An acidic helix is an awkward surface to bind, because its carboxylates and other polar groups are already well served by water, and a binder has to compensate for whatever water it displaces. That was the problem for this antibody Fv, aimed at a helix and the adjoining loop of large ribosomal subunit protein mL53 from Oomycota. All structures and outcomes here were computed, with each change judged from a predicted interface and nothing measured.

Target: MAARDVIRFLKKAEISFSSFDSRATGACEFYRQLNATKTKKVNPKCEVVYNVAVHGKSDPLIKLTFINDKQEKYHVPGRDVRDIFNDIEYHCSQIESDLEAQGKSMD

Starting Fv: VH: EVQLVQSGAEVKKPGASVKVSCKASGYNITRRWMHWVRQAPGQGLEWIGGIDPENGNTVYRRKFQGRVTMTADTSTSTVYMELSSLRSEDTAVYYCARQSSLGPLLVWGQGTLVTVSS VL: DVQVTQSPSSLSASVGDRVTITCRSSQSLYRSENRYPLSWYLHKPGKAPQLLIYESSTRLSGVPDRFSGSGSGTDFTLTISSLQPEDFATYYCMQNQTSSLTFGQGTKVEIK

Here is the predicted structure of the unmutated complex.
Amino acid sequence: MAARDVIRFLKKAEISFSSFDSRATGACEFYRQLNATKTKKVNPKCEVVYNVAVHGKSDPLIKLTFINDKQEKYHVPGRDVRDIFNDIEYHCSQIESDLEAQGKSMD
Amino acid sequence: EVQLVQSGAEVKKPGASVKVSCKASGYNITRRWMHWVRQAPGQGLEWIGGIDPENGNTVYRRKFQGRVTMTADTSTSTVYMELSSLRSEDTAVYYCARQSSLGPLLVWGQGTLVTVSS
Amino acid sequence: DVQVTQSPSSLSASVGDRVTITCRSSQSLYRSENRYPLSWYLHKPGKAPQLLIYESSTRLSGVPDRFSGSGSGTDFTLTISSLQPEDFATYYCMQNQTSSLTFGQGTKVEIK
């Protein structure tokens, strides 16, 4: 699933990494895809933030606030962007199914 | 608000066909597969087949291949199941059900009784 | 195609009893680690089936805690820890390994 599908479920995405951290390639690509103009047009209310991190002090981190106000943290050193999206997409599918169980829809 | 509403009960003679409708509201029907499941008296749930309303692709249980046709009309948000060459053992309640992105059948229609009798 | 077989076909129990229903698949079911394409449904006469458990062990939001699912591969279990009067129903497992779906034969739970 593309970044455009995931952003529908988010209120905020905070991506923290150092550009000098060789383990941050996945986090950087996640930020780039989520911050793309076409992606942001899908959900303009979602705040997408890059936080500069000091290399060697912390792992690359993705912190998400979902439309149900639940927050999740993903520690992603050395993680491929596809694997990162897969983890997040699973949680998005659970949120959607919970809405549907209440008779609601994202659409 | 997410709802599947099916057409009313039908009484048919052997050899006829029946077409059951399933109107979706509260979501975009092109986003999820729609499945048809029936239950004959005294029997369990039986999957008949499914359709992807986005492109019209279908998968049918082998038992029904050649007798069932599923179609979707995205302009009316309605999915149809037509079962031909009806027999008495086709007497059942027929359900439409939408497949969740997680895979299970989460949202179900109210059911349509089809009675086949001579 | 993938077949699923439930056991028992029926049972009688009292309110408060622990009930266990099993579902066995003819092929190993697998999506990813801890995610198995097997779901459990409750069905009462005159009503549409209701989803209880998906991916073997995940409870749908709003389903009471007394319902739990477990298992992997070919063997799956639905457990009702303390049977309530409203739990009279026929229970079905369903596999969705592929686009072809299969239901178990059902387990009718009757209260004494």

Numbering is sequential along each chain. Binder residues carry VH or VL, and unprefixed residues belong to the target.

The first variant changed VH Glu54 to Lys and VL Glu33 to Arg, where neither glutamate had held a steady target contact. It ranked higher than the start and became the running best. VL Arg33 formed salt bridges with Asp83 and Asp87, despite lying near the like-charged Arg79, while VH Lys54 stayed out of contact. Charge complementarity was the likely reason, although the changes were not tested separately.

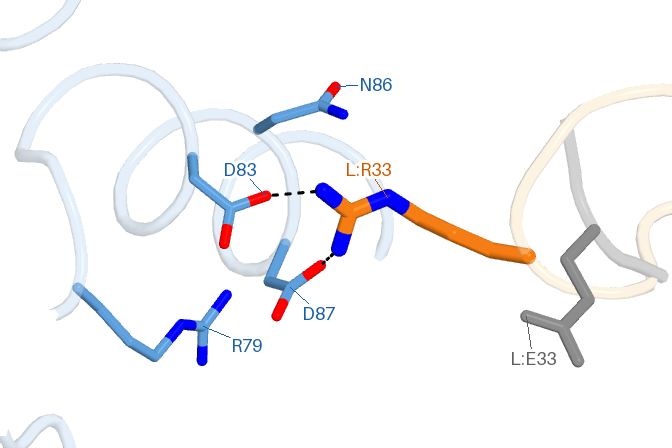
VL Glu33 to Arg, with the old side chain gray, the new one orange, and target Arg79, Asp83, Asn86 and Asp87 blue. Only one of the repeated predictions is pictured each time, with dashes for its possible hydrogen bonds; the text follows the consensus of the predictions, so the two can differ.

Next came VL Thr58 to Gln and VL Ser99 to Glu. The threonine had grazed Gln94, and the serine had no regular partner. The pair was predicted to improve binding and was carried forward. VL Gln58 brushed Tyr90 as well as Gln94, and VL Glu99 remained off the interface. Such light contacts did not clearly explain the gain.

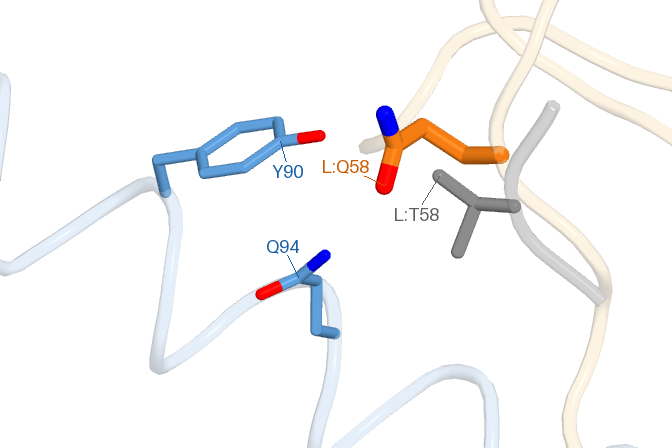
VL Thr58 to Gln beside target Tyr90 and Gln94.

The third variant combined VL Arg33 to Glu, VL Gln58 to Thr and VL Leu60 to Ala. The arginine had paired with Asp83 and Asp87, the glutamine had brushed Tyr90 and Gln94, and the leucine had just reached Ala101. It ranked far lower and was dropped. The Fv could not be placed reliably, so there were no new contacts to read. Returning a carboxylate to the acidic patch plausibly contributed.

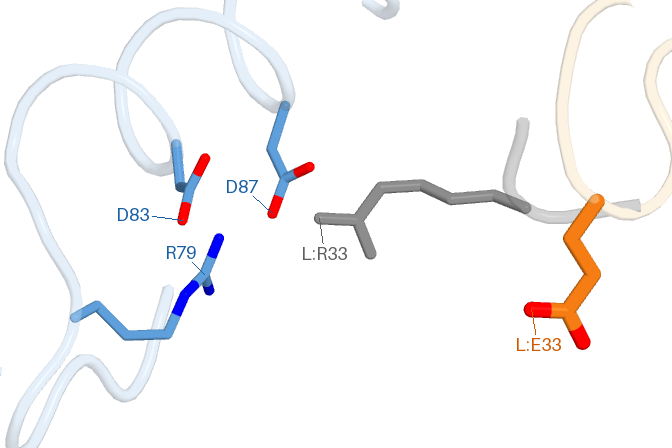
VL Arg33 to Glu near target Arg79, Asp83 and Asp87.

VH Gly26 to Ala was tried with VH Ser100 to Asn. The glycine backbone had hydrogen-bonded to Ser105, and the serine to Ser97. This ranked worse than the running best. Both bonds survived, and VH Asn100 added one to Glu100. Elsewhere, new bonds formed to Asn86 and Tyr90, but VL Arg33 lost its bridge to Asp83 and VL Tyr54 its bond to Gln94. The larger residues may have shifted the Fv unfavorably.

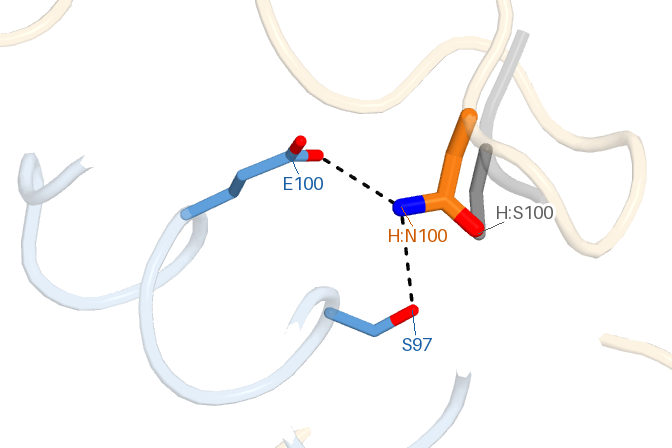
VH Ser100 to Asn beside target Ser97 and Glu100.

The fifth variant changed VH Gly26 to Arg, VH Leu106 to Ile and VL Ser61 to Gly. The old residues had, respectively, bonded through the backbone to Ser105, rested on Ser97 and leaned against Asp98. It ranked better, and all three changes were kept. VH Ile106 lay across Ser97, Glu100 and Ala101, the VL Gly61 backbone hydrogen-bonded to Asp98, and VH Arg26 only skimmed Ser105 and Asp107. VH Arg31 also gained a bridge to Glu96, and VL Leu60 settled against Ser97. A closer fit along the helix probably helped, though no single change could take the credit.

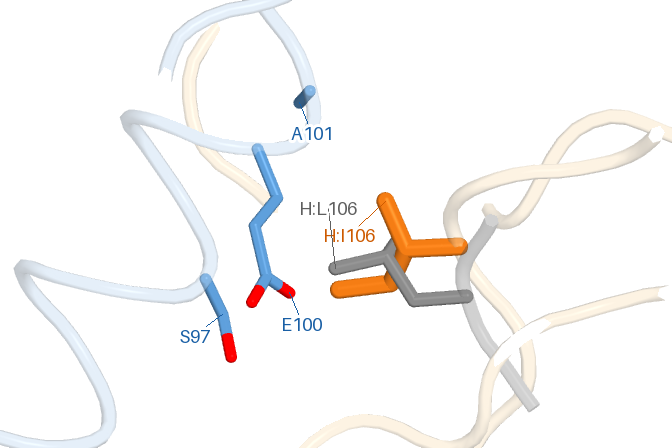
VH Leu106 to Ile with target Ser97, Glu100 and Ala101.

VH Ser101 to Thr and VL Tyr54 to Asn replaced residues that had hydrogen-bonded to Ser93 and Gln94, respectively. Together they were predicted to impair binding severely and were discarded. VH Thr101 kept the Ser93 bond, but VL Asn54 lost touch with the target, and the bridges from VL Arg33 to Asp83 and Asp87 and from VH Arg31 to Glu96 disappeared. Removing the ring, adding a methyl group near the helix, or both may have unsettled the wider interface.

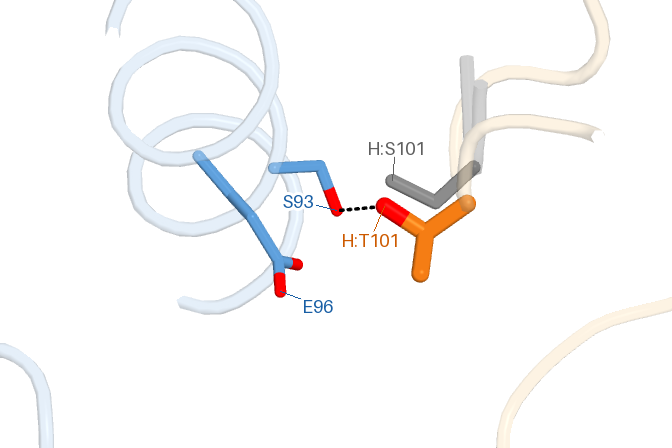
VH Ser101 to Thr near target Ser93 and Glu96.

Another variant paired VL Tyr54 to Asn with VL Gly61 to Ala, at the positions bonded to Gln94 and Asp98. It ranked lower, leaving the running best in place. VL Asn54 again made no steady contact, although VL Gln58 took over bonding to Gln94. VL Ala61 kept the backbone bond and pressed against Asp98. The missing tyrosine, shared with the previous variant, was a reasonable suspect, but the alanine could also have mattered.

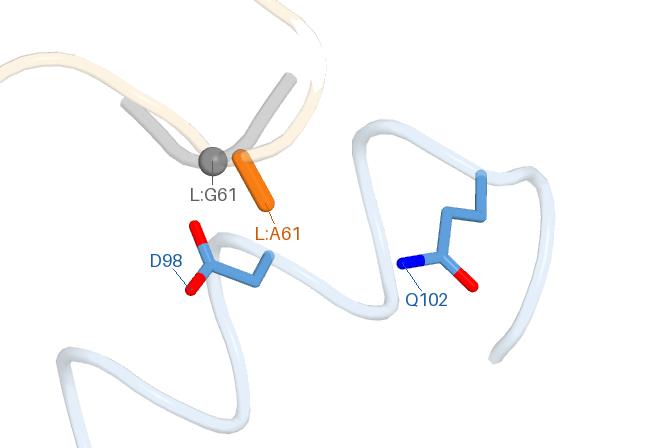
VL Gly61 to Ala near target Asp98 and Gln102.

VL Arg35, which had lain against the Tyr90 ring, was then changed to Ser alone. The variant ranked worse and was set aside. VL Ser35 had no stable target contact, and the other contacts held. Arginine's long chain and flat guanidinium group suit an aromatic neighbor, and serine was presumably too short to substitute.

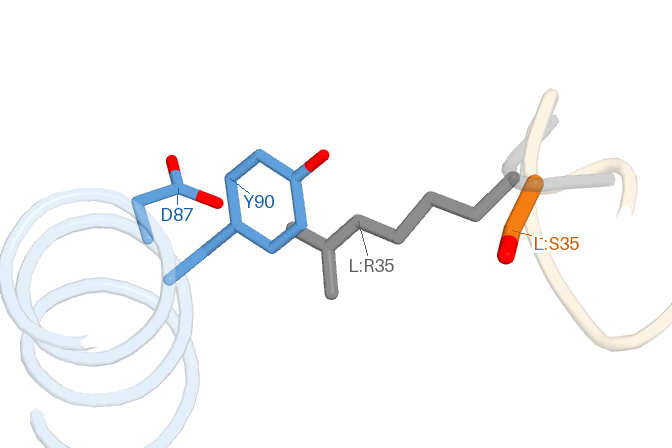
VL Arg35 to Ser with target Asp87 and Tyr90.

The ninth variant changed VH Asn28 to Asp and VL Gly61 to Thr, where backbone hydrogen bonds had engaged Asp107 and Asp98, respectively. Predicted binding was impaired, and neither change was kept. VH Asp28 lost its contact, perhaps through repulsion from Asp107. VL Thr61 both touched and hydrogen-bonded to Asp98, but VL Leu60 came away from Ser97, suggesting that the added bulk displaced this loop.

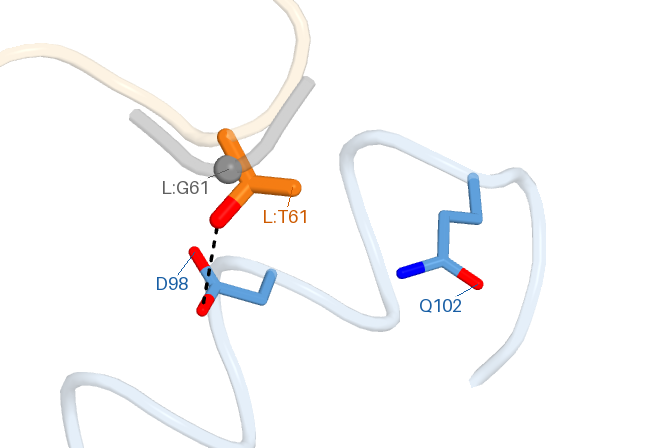
VL Gly61 to Thr near target Asp98 and Gln102.

VH Arg31 to Ser replaced a side chain that had bridged to Glu96 and Asp107 while sitting close to Arg8. The ranking was essentially unchanged, so the running best stood. VH Ser31 made no steady contact, while VH Arg32 gained a bridge to Glu100. That new pairing and relief from the Arg8 repulsion may have offset the loss. Salt bridges exposed to water often contribute little net stability.

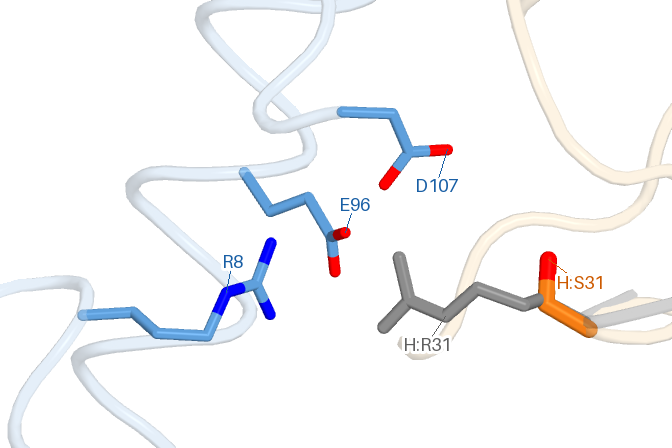
VH Arg31 to Ser with target Arg8, Glu96 and Asp107.

VH Arg26 to Gly came next, together with VL Arg33 to Lys. The former arginine had skimmed Ser105 and Asp107, and the latter had paired with Asp83 and Asp87. This ranked about level with the running best and did not replace it. VH Gly26 made the same light contacts, and VL Lys33 preserved the salt bridges. Positive charge therefore seemed to matter more than exact shape at VL 33, while VH Arg26 appeared dispensable.

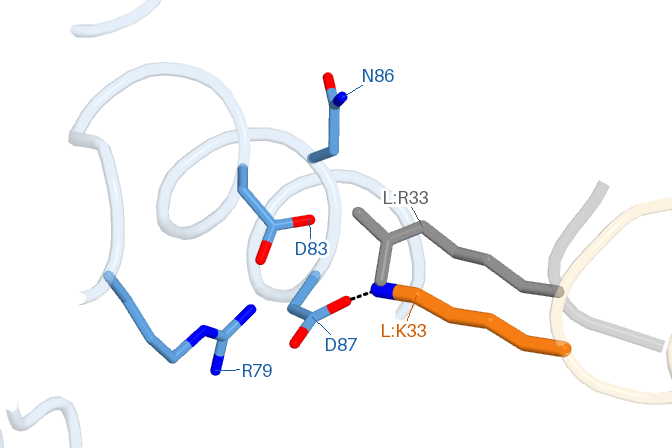
VL Arg33 to Lys near target Arg79, Asp83, Asn86 and Asp87.

The twelfth variant combined VH Ser100 to Lys, VH Leu102 to Gln and VL Arg35 to Tyr. The serine had bonded to Ser97, the leucine had covered Tyr90, Ser93 and Gln94, and the arginine had flanked Tyr90. It ranked far worse and was not retained. No trustworthy binding arrangement emerged. Crowding by the lysine and loss of nonpolar packing were plausible causes, but the changes could not be disentangled.

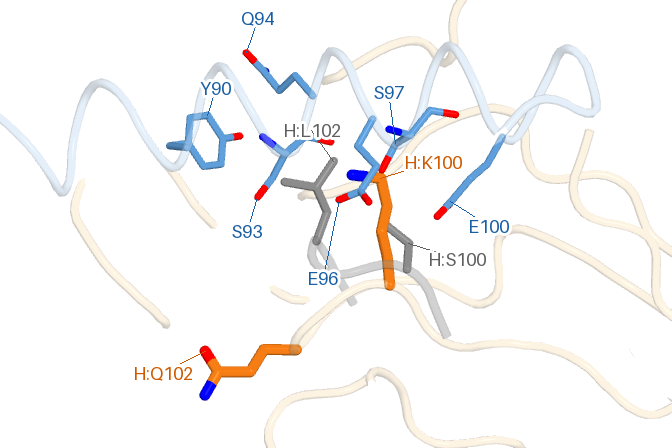
VH Leu102 to Gln and VH Ser100 to Lys, overlaid on the running best's pose, with target Tyr90, Ser93, Gln94, Glu96, Ser97 and Glu100.

VH Ile106 to Phe, VL Arg35 to Tyr and VL Tyr54 to Leu were then made together. The isoleucine had spanned Ser97, Glu100 and Ala101, the arginine had met Tyr90, and the tyrosine had bonded to Gln94. The set was predicted to impair binding greatly and was dropped. Its placement was again too uncertain to interpret. Phenylalanine may have been too bulky, though VL Tyr35 was also common to this variant and the preceding one.

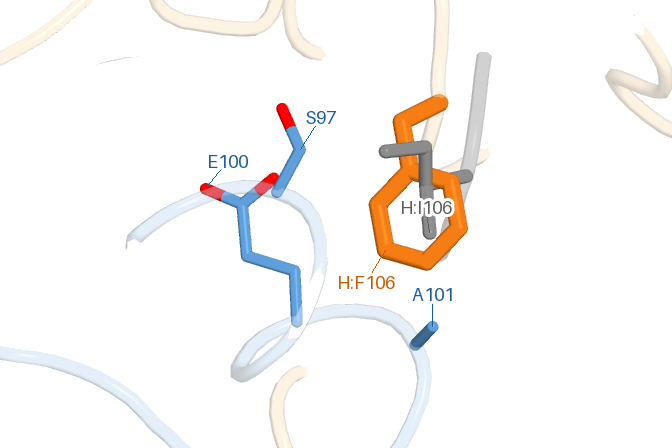
VH Ile106 to Phe with target Ser97, Glu100 and Ala101.

VL Glu55 to Arg altered a residue that had both rested against Tyr90 and hydrogen-bonded to it. The variant ranked lower, so the glutamate stayed. VL Arg55 still touched the ring but made no hydrogen bond. Either that loss or the new positive charge could have been responsible, since VL Arg35 already lay against the same tyrosine.

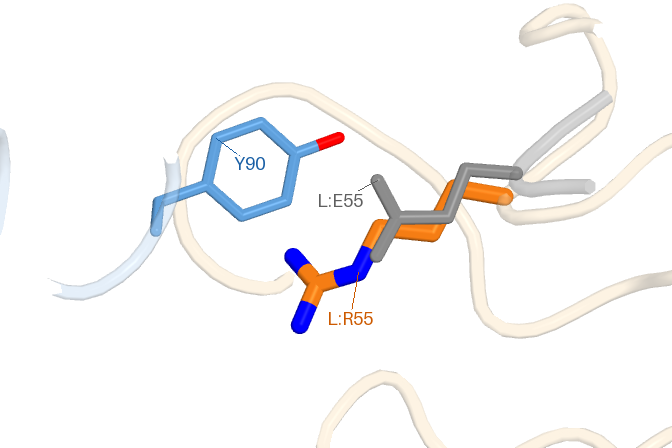
VL Glu55 to Arg beside target Tyr90.

The same Tyr90 partner was next changed another way, VL Glu55 to Phe. Predicted binding was about the same, and the running best was retained. VL Phe55 also met Tyr90 without a hydrogen bond. That bond thus looked replaceable, at least by aromatic packing, which made charge the likelier problem with arginine.

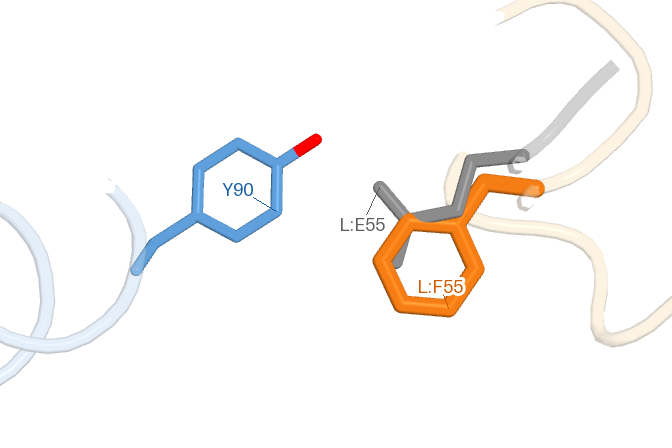
VL Glu55 to Phe beside target Tyr90.

VL Arg33 to Gln and VL Tyr54 to Leu changed the partner of Asp83 and Asp87 and the partner of Gln94. This ranked worse and was not carried forward. VL Gln33 only grazed Asp83, Asn86 and Asp87, and VL Leu54 had no steady contact, although VL Gln58 bonded to Gln94. A neutral amide cannot form the salt bridges that arginine and lysine had made, and the absent ring may have added to the cost.

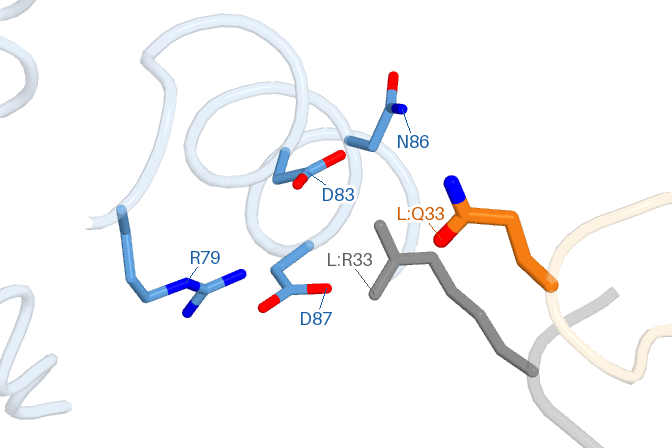
VL Arg33 to Gln near target Arg79, Asp83, Asn86 and Asp87.

VL Gln58, in only glancing contact with Tyr90 and Gln94, was changed to Ile. This single change was predicted to improve binding and gave the new running best. VL Ile58 nestled against both residues. VL Tyr54 traded its Gln94 hydrogen bond for packing, VH Leu102 left Gln94, and VH Ser100 gained a bond to Glu100. A branched hydrocarbon probably suited the tyrosine ring and the methylenes of Gln94 better than a flexible amide did.

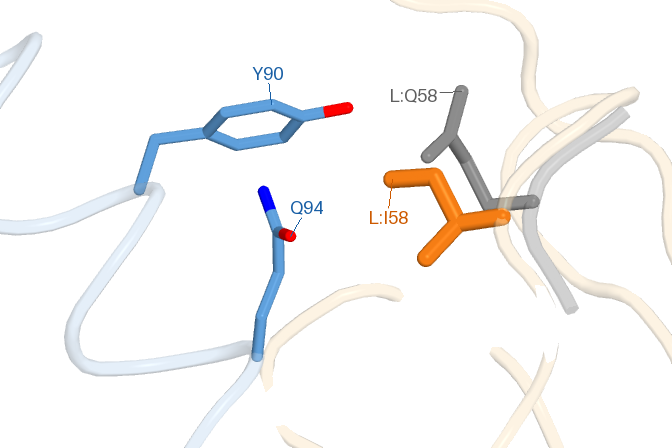
VL Gln58 to Ile beside target Tyr90 and Gln94.

VL Arg35 to Leu was then combined with VL Ile58 to Tyr. Both old residues had sat against Tyr90, and the isoleucine against Gln94 too. The pair ranked lower and was set aside. VL Leu35 still reached Tyr90, but VL Tyr58 made only slight contact with Tyr90 and Gln94, and VH Ser100 lost its bonds to Ser97 and Glu100. The larger ring may have fitted poorly, and leucine could not offer a cation's attraction to an aromatic face.

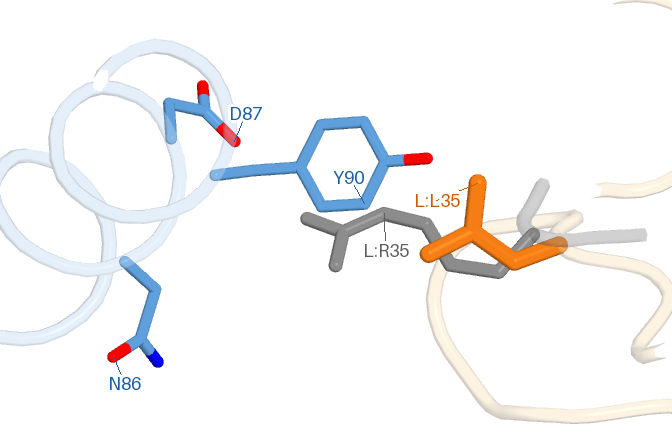
VL Arg35 to Leu with target Asn86, Asp87 and Tyr90.

The overall best was the variant that introduced VL Ile58, which also carried VH Arg26, VH Lys54, VH Ile106, VL Arg33, VL Gly61 and VL Glu99. It ranked far higher than the start, with a confidently predicted interface.

Final Fv: VH: EVQLVQSGAEVKKPGASVKVSCKASRYNITRRWMHWVRQAPGQGLEWIGGIDPKNGNTVYRRKFQGRVTMTADTSTSTVYMELSSLRSEDTAVYYCARQSSLGPLIVWGQGTLVTVSS VL: DVQVTQSPSSLSASVGDRVTITCRSSQSLYRSRNRYPLSWYLHKPGKAPQLLIYESSIRLGGVPDRFSGSGSGTDFTLTISSLQPEDFATYYCMQNQTESLTFGQGTKVEIK

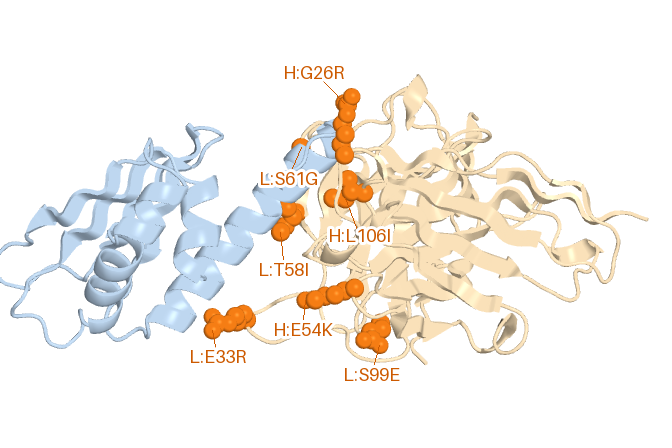
The whole final complex, with the target pale blue, the binder pale orange and side chains that differ from the start as orange spheres.

Overall, the predictions favored a long cation, Arg or Lys, at VL 33 opposite Asp83 and Asp87, and close packing around Tyr90 and Gln94. Single changes supported Arg at VL 35 and Ile at VL 58, while VL 55 accepted Glu or Phe. Combined changes pointed less directly to Tyr at VL 54, Gly at VL 61 beside Asp98, small serines at VH 100 and VH 101 bonding to the helix, and aliphatic side chains at VH 102 and VH 106. VH Arg32 and VH Arg98 bridged to Glu96 and Glu100, and VH Val2 held the Gly103 backbone, but these were never varied.

Positive charge was favored only in particular places, since VH Arg31 could go without a clear predicted cost and Arg at VL 55 ranked lower. The predictions also argued against shortening VL 35 to Ser and, more tentatively, against carboxylates facing target aspartates at VL 33 or VH 28, losing the VL 54 ring, and extra bulk at VH 100, VH 101, VH 106, VL 58 or VL 61.